# Mutating a helical minibinder against archaeal ribonuclease P

Target, a protein chain from archaeal ribonuclease P (possibly a single domain): MPRSRSKKNRRKQRAHAHSAHLSSLLLDSSMPMAVRHNAARHLRKVSMRHRISLISSINHAICRNCQSALIPGKSSRVRIRSGIRCTTCLNCGHVRRFGSQSKSGGGYDF

Starting binder, 70 residues: SKKEEELEGFRLLYRFLKDISDEMGGPGAEEIRKVLRAIENRESVSTISKTINNAMDSLFDREDEYLLNQ

The predicted pose of the binder on its target:
């Protein structure tokens, strides 16, 4: 394998490992919310910077507007209507809708 | 106390930033040291959180410079 491609792969692998560590902090209910908010912001930046796809549970936990952690009952409010999960960020008021379809960037699948 | 739980959680984030910086050859070291000092000085949650954000942004700026030179 070319060595330049090997360096690119290691960088992306490190970004995946960092994303996994940030995800564990974001989902850790023993962490204070201030820490979880920081983890969410860092995780979104890492994901966008390195084009890492986050699994649905992590994507649903990060506000796209203010990058706060979206923890139901603490920092977000969740409603489910007609199979669509609507999550309201209690920090900024942004509402994000998640459909049952696997559509990137989304929420809506029409 | 809640303050001590918050400081301990922030120490985990500090360790994470430090580990990333070390893997990359040390970028953002000054900003990361500011995170540790803010924690040790028991500064407010707002100040520590902002300092962490600045340190992480400094790491990303170095990665951006590398990626943008392609």
């Amino acid at each position: 394998m070319p060595r330049s491609r090997s360096k690119k792969n290691r960088r992306k692998q490190r970004a995946h490992a960092h994303s996994a560590h940030l995800s564990s902090l974001l989902l850790d209910s023993s962490m204070p919310m201030a820490v979880r908010h920081n983890a969410a912001r860092h995780l979104r930046k890492v994901s966008m910077r390195h084009r890492i796809s986050l699994i649905s549970s992590i994507n649903h936990a990060i506000c796209r507007n203010c990058q706060s952690a979206l923890i139901p009952g603490k920092s977000s409010r969740v409603r489910i209507r007609s199979g669509i999960r609507c999550t309201t960020c209690l920090n900024c008021g942004h509402v994000r809708r998640f459909g049952s379809q696997s559509k990137s960037g989304g929420g809506y699948d029409f | 106390s809640k303050k001590e739980e918050e400081l301990e959680g922030f120490r985990l984030l500090y360790r994470f930033l430090k580990d990333i910086s070390d893997e990359m050859g040390g970028p953002g070291a000054e900003e990361i040291r500011k995170v540790l000092r803010a924690i040790e000085n028991r500064e407010s949650v707002s100040t520590i959180s902002k300092t962490i954000n600045n340190a992480m942004d400094s790491l990303f700026d170095r990665e951006d410079e590398y990626l943008l030179n392609q």

The site is mostly helical. On one side, target L22, L25, P32, A34 and V35 offer a hydrophobic surface, which the binder's first helix covered. On the other, target R41, K45 and R49 form a basic stretch around H42 and V46, which faced the binder's third helix. Target N38 lies between the two, and R11 and R14 add positive charge at the far end.

All structures and binding outcomes here were computed, not measured. Each mutant was made from the best design up to that point, called the parent, and compared with it. Mutations always refer to the binder.

## L13→W/F60→Q

In the first helix, L13 lay against target L25, V35 and N38. In the third, F60 covered target K45, V46 and R49, with a backbone hydrogen bond to R49. The double mutant ranked worse and was dropped.

The binder settled differently, with W13 reaching target S24, D28 and M31 but leaving V35 and N38. Q60 hydrogen-bonded to target H42 and lost V46 and R49. Either the added bulk or the missing ring could have been responsible.

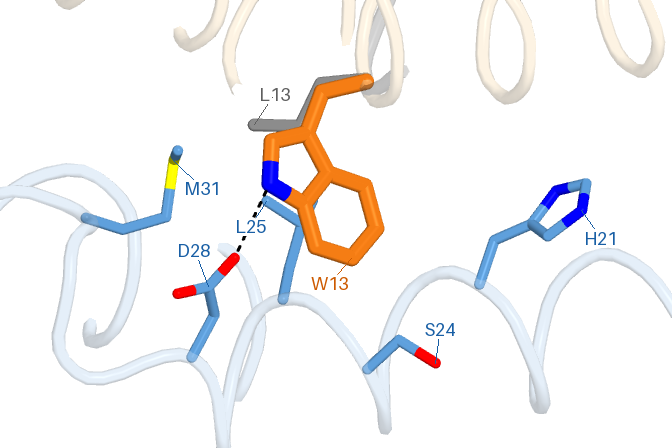
L13→W near target L25, D28 and M31, with the old binder laid onto the new pose (old side chain gray, new one orange, target residues blue). Each close-up shows one of several predicted models, with close polar atoms joined by dashes; the discussion ignores those that don't recur across predictions.

## F60→Y

The same F60, over target K45, V46 and R49, now gained a hydroxyl. This was predicted to be beneficial, and the mutant became the parent.

Y60 kept those neighbors and added packing and a hydrogen bond with target H42, though the backbone bond to R49 went. Q60 had also bonded to H42, so the likely advantage of tyrosine was offering a polar group while keeping a ring against the long basic side chains.

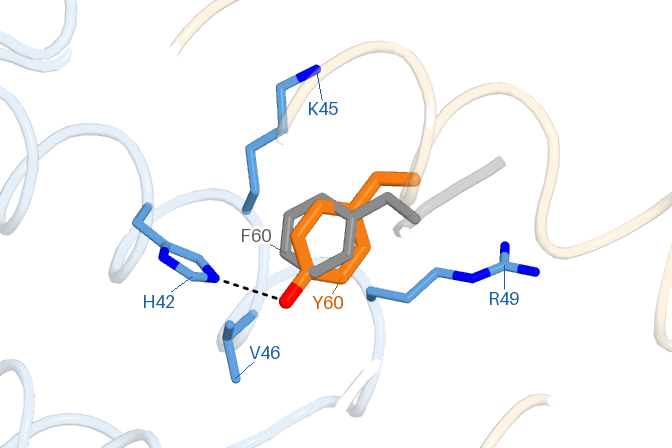
F60→Y beside target H42, K45, V46 and R49.

## N53→R

N53, in the third helix, hydrogen-bonded to target N38 and made a backbone hydrogen bond with R41, which it also leaned on. The arginine mutant was expected to be a weaker binder and was not kept.

R53 still touched R41 but made neither bond. It probably lost the short amide's fit to N38 while putting a positive charge next to another.

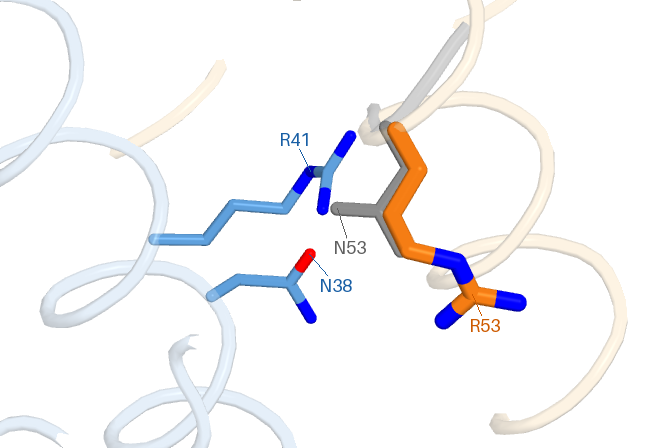
N53→R next to target N38 and R41.

## E23→R

E23, in the first helix, rested against target R11 and R14 and had hydrogen bonds to R11 involving the backbone. Reversing its charge came out behind in the prediction.

R23 retained only R14. Binder E63 and D64 picked up salt bridges to target R14 and R11, but these evidently did not compensate. A cation is plausibly a poor match for this arginine-rich patch.

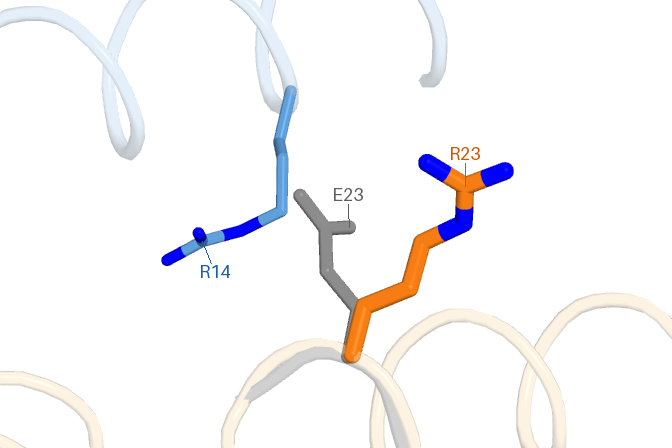
E23→R by target R14, with the old binder laid onto the new pose.

## E6→W/E23→M

E6, early in the first helix, touched target P32 in a loop, while E23 still sat on target R11 and R14. The pair was predicted to be harmful, so the parent stayed.

W6 found no partner beyond P32, and M23 kept only R14. Losing R11 echoed the arginine mutant, but the cost cannot be assigned to either mutation alone.

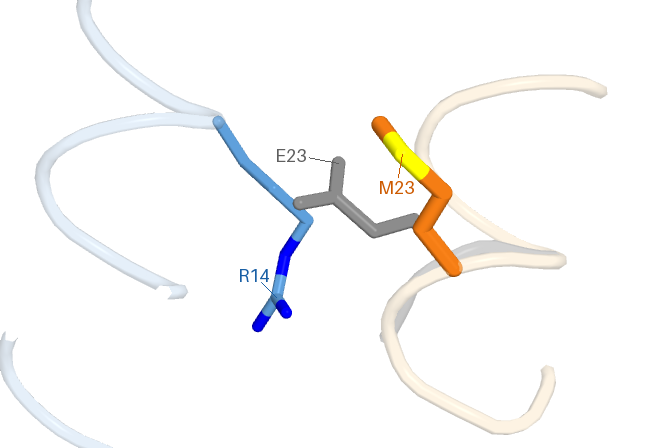
E23→M by target R14, with the old binder laid onto the new pose.

## N53→V

Here N53, hydrogen-bonded to target N38 and R41, was replaced by a small hydrophobic residue. The mutant ranked worse and was discarded.

V53 stayed against R41 without either bond. Since neutral valine and charged arginine both fell behind, the loss of asparagine's hydrogen bonding is a better shared explanation than repulsion.

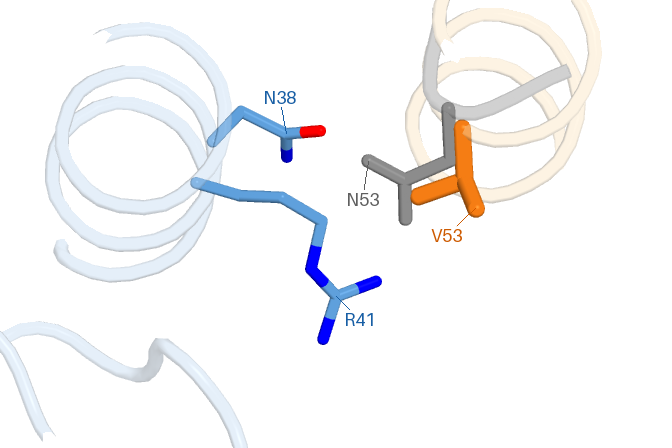
N53→V next to target N38 and R41.

## M56→F

M56, in the middle of the third helix, contacted target R41, H42 and K45. With phenylalanine there, the design was expected to be a much stronger binder, and it became the parent.

F56 sat against target H42 and V46, and the binder repositioned. Binder E63 gained contacts with target R11 and H50, and D64 formed a salt bridge to R11, while E23 drew away from R14. A rigid ring probably suited the histidine and valine surface better than flexible methionine, although the new placement may have contributed too.

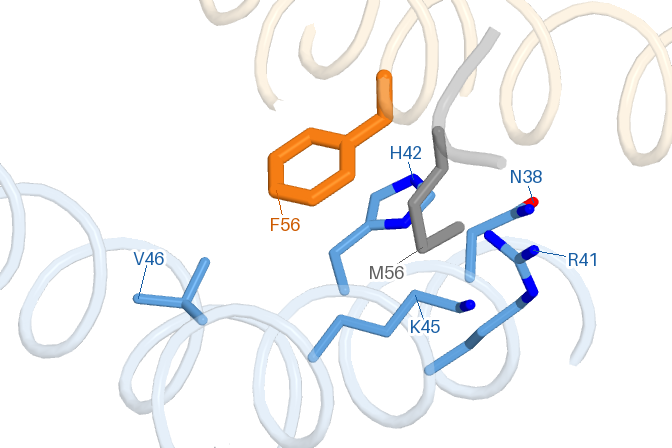
M56→F among target N38, R41, H42, K45 and V46.

## F16→I

F16, midway along the first helix, lay across target H18, H21 and L22. Isoleucine was predicted to be deleterious and was not carried forward.

I16 touched the same residues, but binder S49 and N53 lost their hydrogen bonds to target N38. A smaller, branched side chain may cover the histidines less well than a flat ring, even with unchanged neighbors.

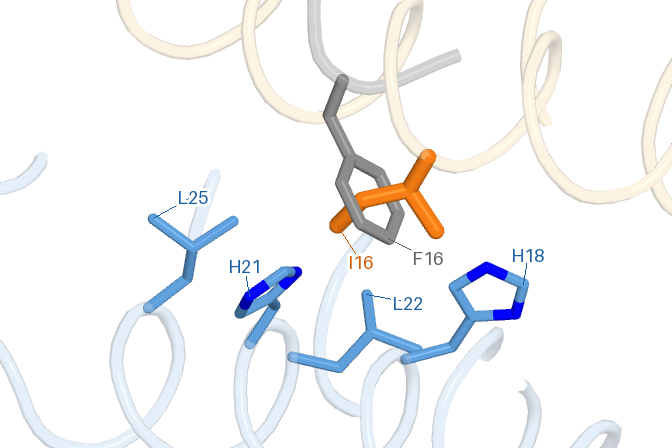
F16→I facing target H18, H21, L22 and L25.

## F10→L

F10, in the first helix, covered target A34 and V35. The leucine mutant came out behind in the prediction, leaving the parent in place.

L10 reached only V35, and the bonds from binder S49 and N53 to target N38 again disappeared. Hydrophobicity alone was apparently not enough, and the ring's size may help seat the binder.

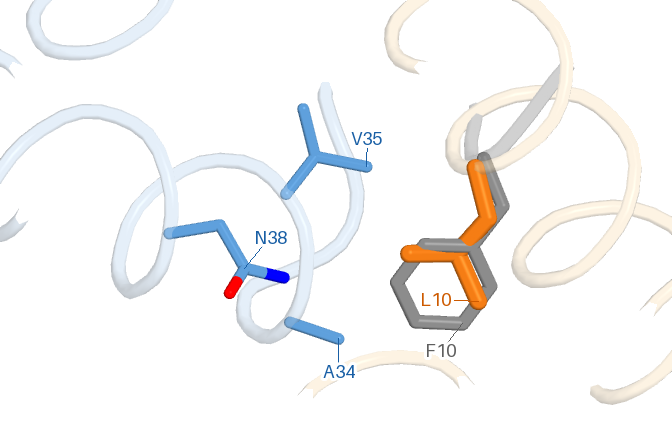
F10→L near target A34, V35 and N38.

## E23→F

In the current parent, E23 only grazed target R14 and H18. Phenylalanine was predicted to be neutral and was not adopted.

F23 settled against R14, while binder F16 traded target L22 for A17. An aromatic face can lie along an arginine, but any benefit here seems to have been small or offset.

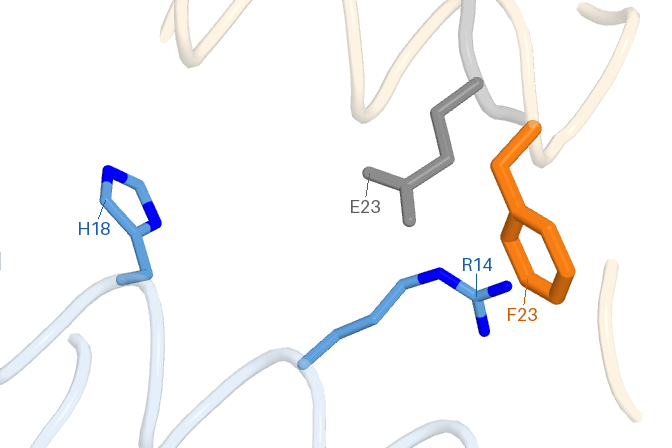
E23→F near target R14 and H18.

## D64→E

D64, late in the third helix, formed salt bridges with target R11 and R49. Lengthening it was predicted to be harmless but no help, so aspartate stayed.

E64 held only R49, and binder E63 lost target R11 and H50. These peripheral contacts appeared to be dispensable.

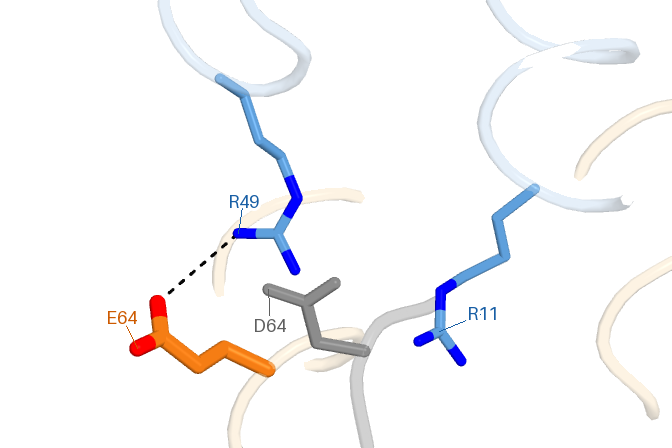
D64→E with target R11 and R49.

## L12→V/F16→I

L12, in the first helix, touched target M31, and F16 spanned target H18, H21 and L22. Shrinking both gave what was expected to be a weaker binder, which was dropped.

V12 contacted target L25 instead, I16 lost H18, and the hydrogen bonds to target N38 went. F16→I had already ranked worse alone, so this says little about valine except that it offered no rescue.

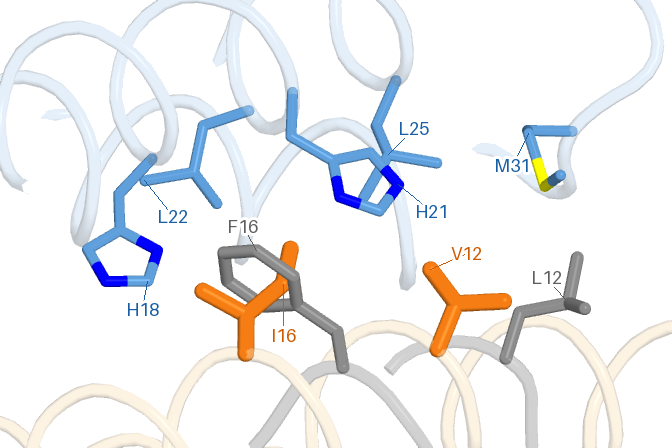
L12→V/F16→I near target H18, H21, L22, L25 and M31.

## F16→I/E23→F

This mutant removed the ring lying on target H18, H21 and L22 and added one at E23, which was only loosely near target R14 and H18. It ranked worse and was not kept.

I16 retained its neighbors, and F23 spread over target R10, R11 and R14. The N38 bonds were not lost this time, so their loss cannot explain every I16 result. The missing ring at position 16 was the common factor.

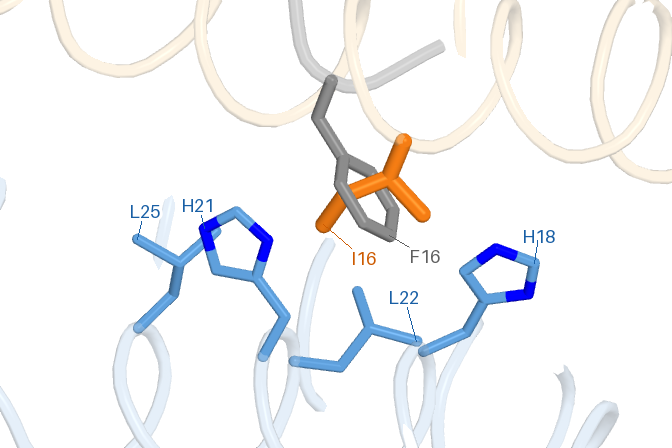
F16→I facing target H18, H21, L22 and L25.

## F10→S

F10, on target A34 and V35, was changed to a small polar residue. This was predicted to be strongly deleterious, and the mutant was discarded.

No reliable bound arrangement emerged, so there were no new contacts to interpret. The trend from phenylalanine through leucine to serine suggests that hydrophobic bulk here anchors the first helix.

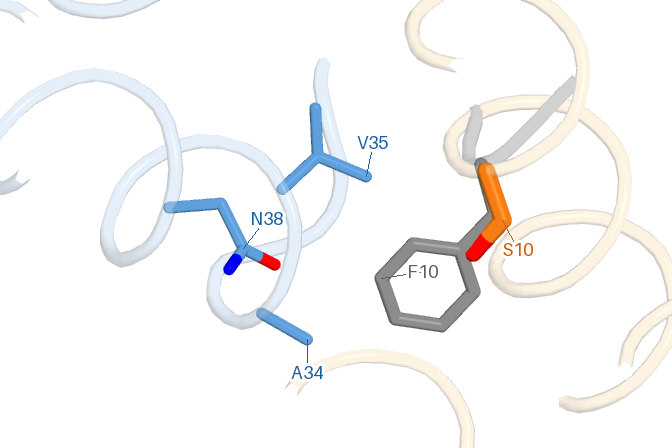
F10→S near target A34, V35 and N38, with the mutant laid onto the earlier design's pose.

## E6→H

E6 still rested on target P32. The histidine mutant came out level with the parent in the prediction and was not adopted.

H6 also touched P32, and binder N53 gained a hydrogen bond to target H42. Proline offers no charge to pair with, which may be why the acid was replaceable.

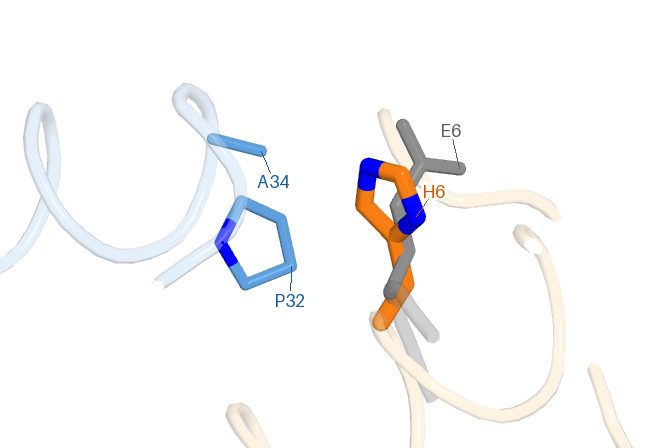
E6→H near target P32 and A34.

## E63→Q

E63, in the third helix, contacted target R11 and hydrogen-bonded to H50. Removing its charge was predicted to be neutral, and the parent stayed.

Q63 only brushed target R11, R49 and H50, while binder F56 added contact with target K45. As with D64→E, loosening this edge seemed to cost little.

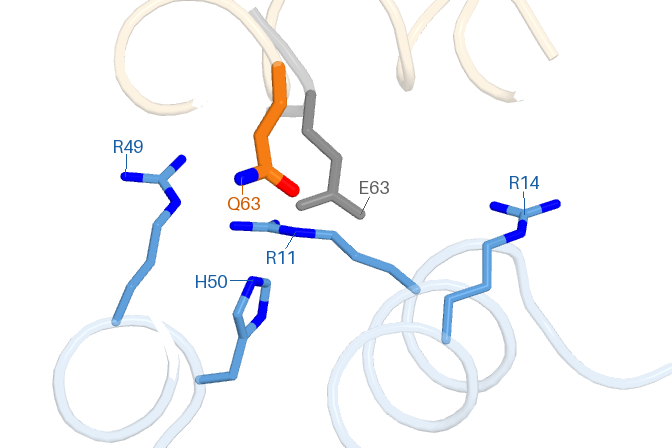
E63→Q among target R11, R14, R49 and H50.

## E6→H/E23→F

E6 lay on target P32, and E23 made only glancing contact with target R14 and H18. Each mutation had been predicted to be neutral alone. Together they ranked better, and this mutant became the parent.

H6 stayed on P32. F23 nestled among target K7, R10, R11 and R14, with a backbone hydrogen bond to K7, and binder M24 reached R11. Binder F10 lost target A34, and F16 exchanged L22 for A17. The ring's broader coverage of basic side chains may have helped, but the contacts do not explain why H6 was needed as well.

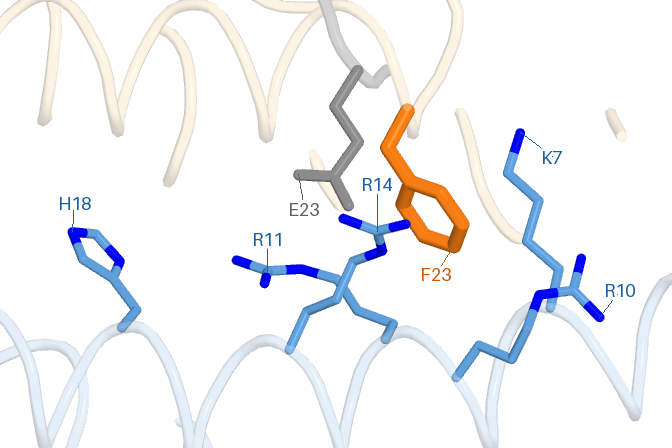
E23→F among target K7, R10, R11, R14 and H18.

## F23→W

F23 now lay against target K7, R10, R11 and R14. Tryptophan came out about even in the prediction, so phenylalanine was retained.

W23 touched only R10 and R14, and binder M24 lost target R11, while Y60 gained contacts with target H18. The larger ring appeared to rearrange contacts without a net gain.

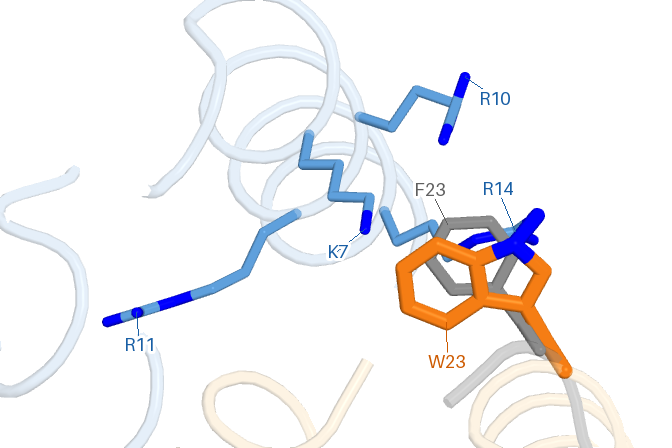
F23→W among target K7, R10, R11 and R14.

## The final design

The best design overall carried E6→H/E23→F/M56→F/F60→Y: SKKEEHLEGFRLLYRFLKDISDFMGGPGAEEIRKVLRAIENRESVSTISKTINNAFDSLYDREDEYLLNQ

It was expected to be a much stronger binder than the start, and its interface was modelled with confidence. In this structure F56 contacted target H42, K45 and V46, while Y60 lay on R49 without its earlier bond to H42.

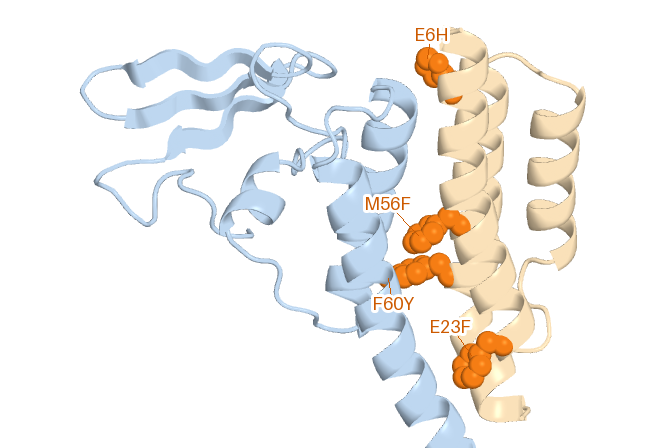
The final complex, with the target pale blue, the binder pale orange and the side chains that differ from the start as orange spheres.

## What this target wants from a binder

The predictions favor aromatic side chains along both contacting helices. On the first, that means phenylalanine at position 10 over target V35 and at 16 against target H18 and H21. On the third, they favor phenylalanine at 56 against target H42 and V46, the largest predicted gain, and tyrosine at 60 by target R49. Phenylalanine at 23 suited the target's K7 to R14 patch, but came out ahead only together with H6, and tryptophan did about as well.

Among polar positions, the predictions favor asparagine at 53, hydrogen-bonding to target N38 and R41. Binder D57 paired with target R41 and K45 in both the first and final designs but was never tested, and positions 63 and 64 tolerated conservative changes.

The changes to avoid, by these predictions, are smaller side chains at 10 or 16, especially serine at 10, losing the amide at 53, and placing arginine against the target's arginines at 23 or 53.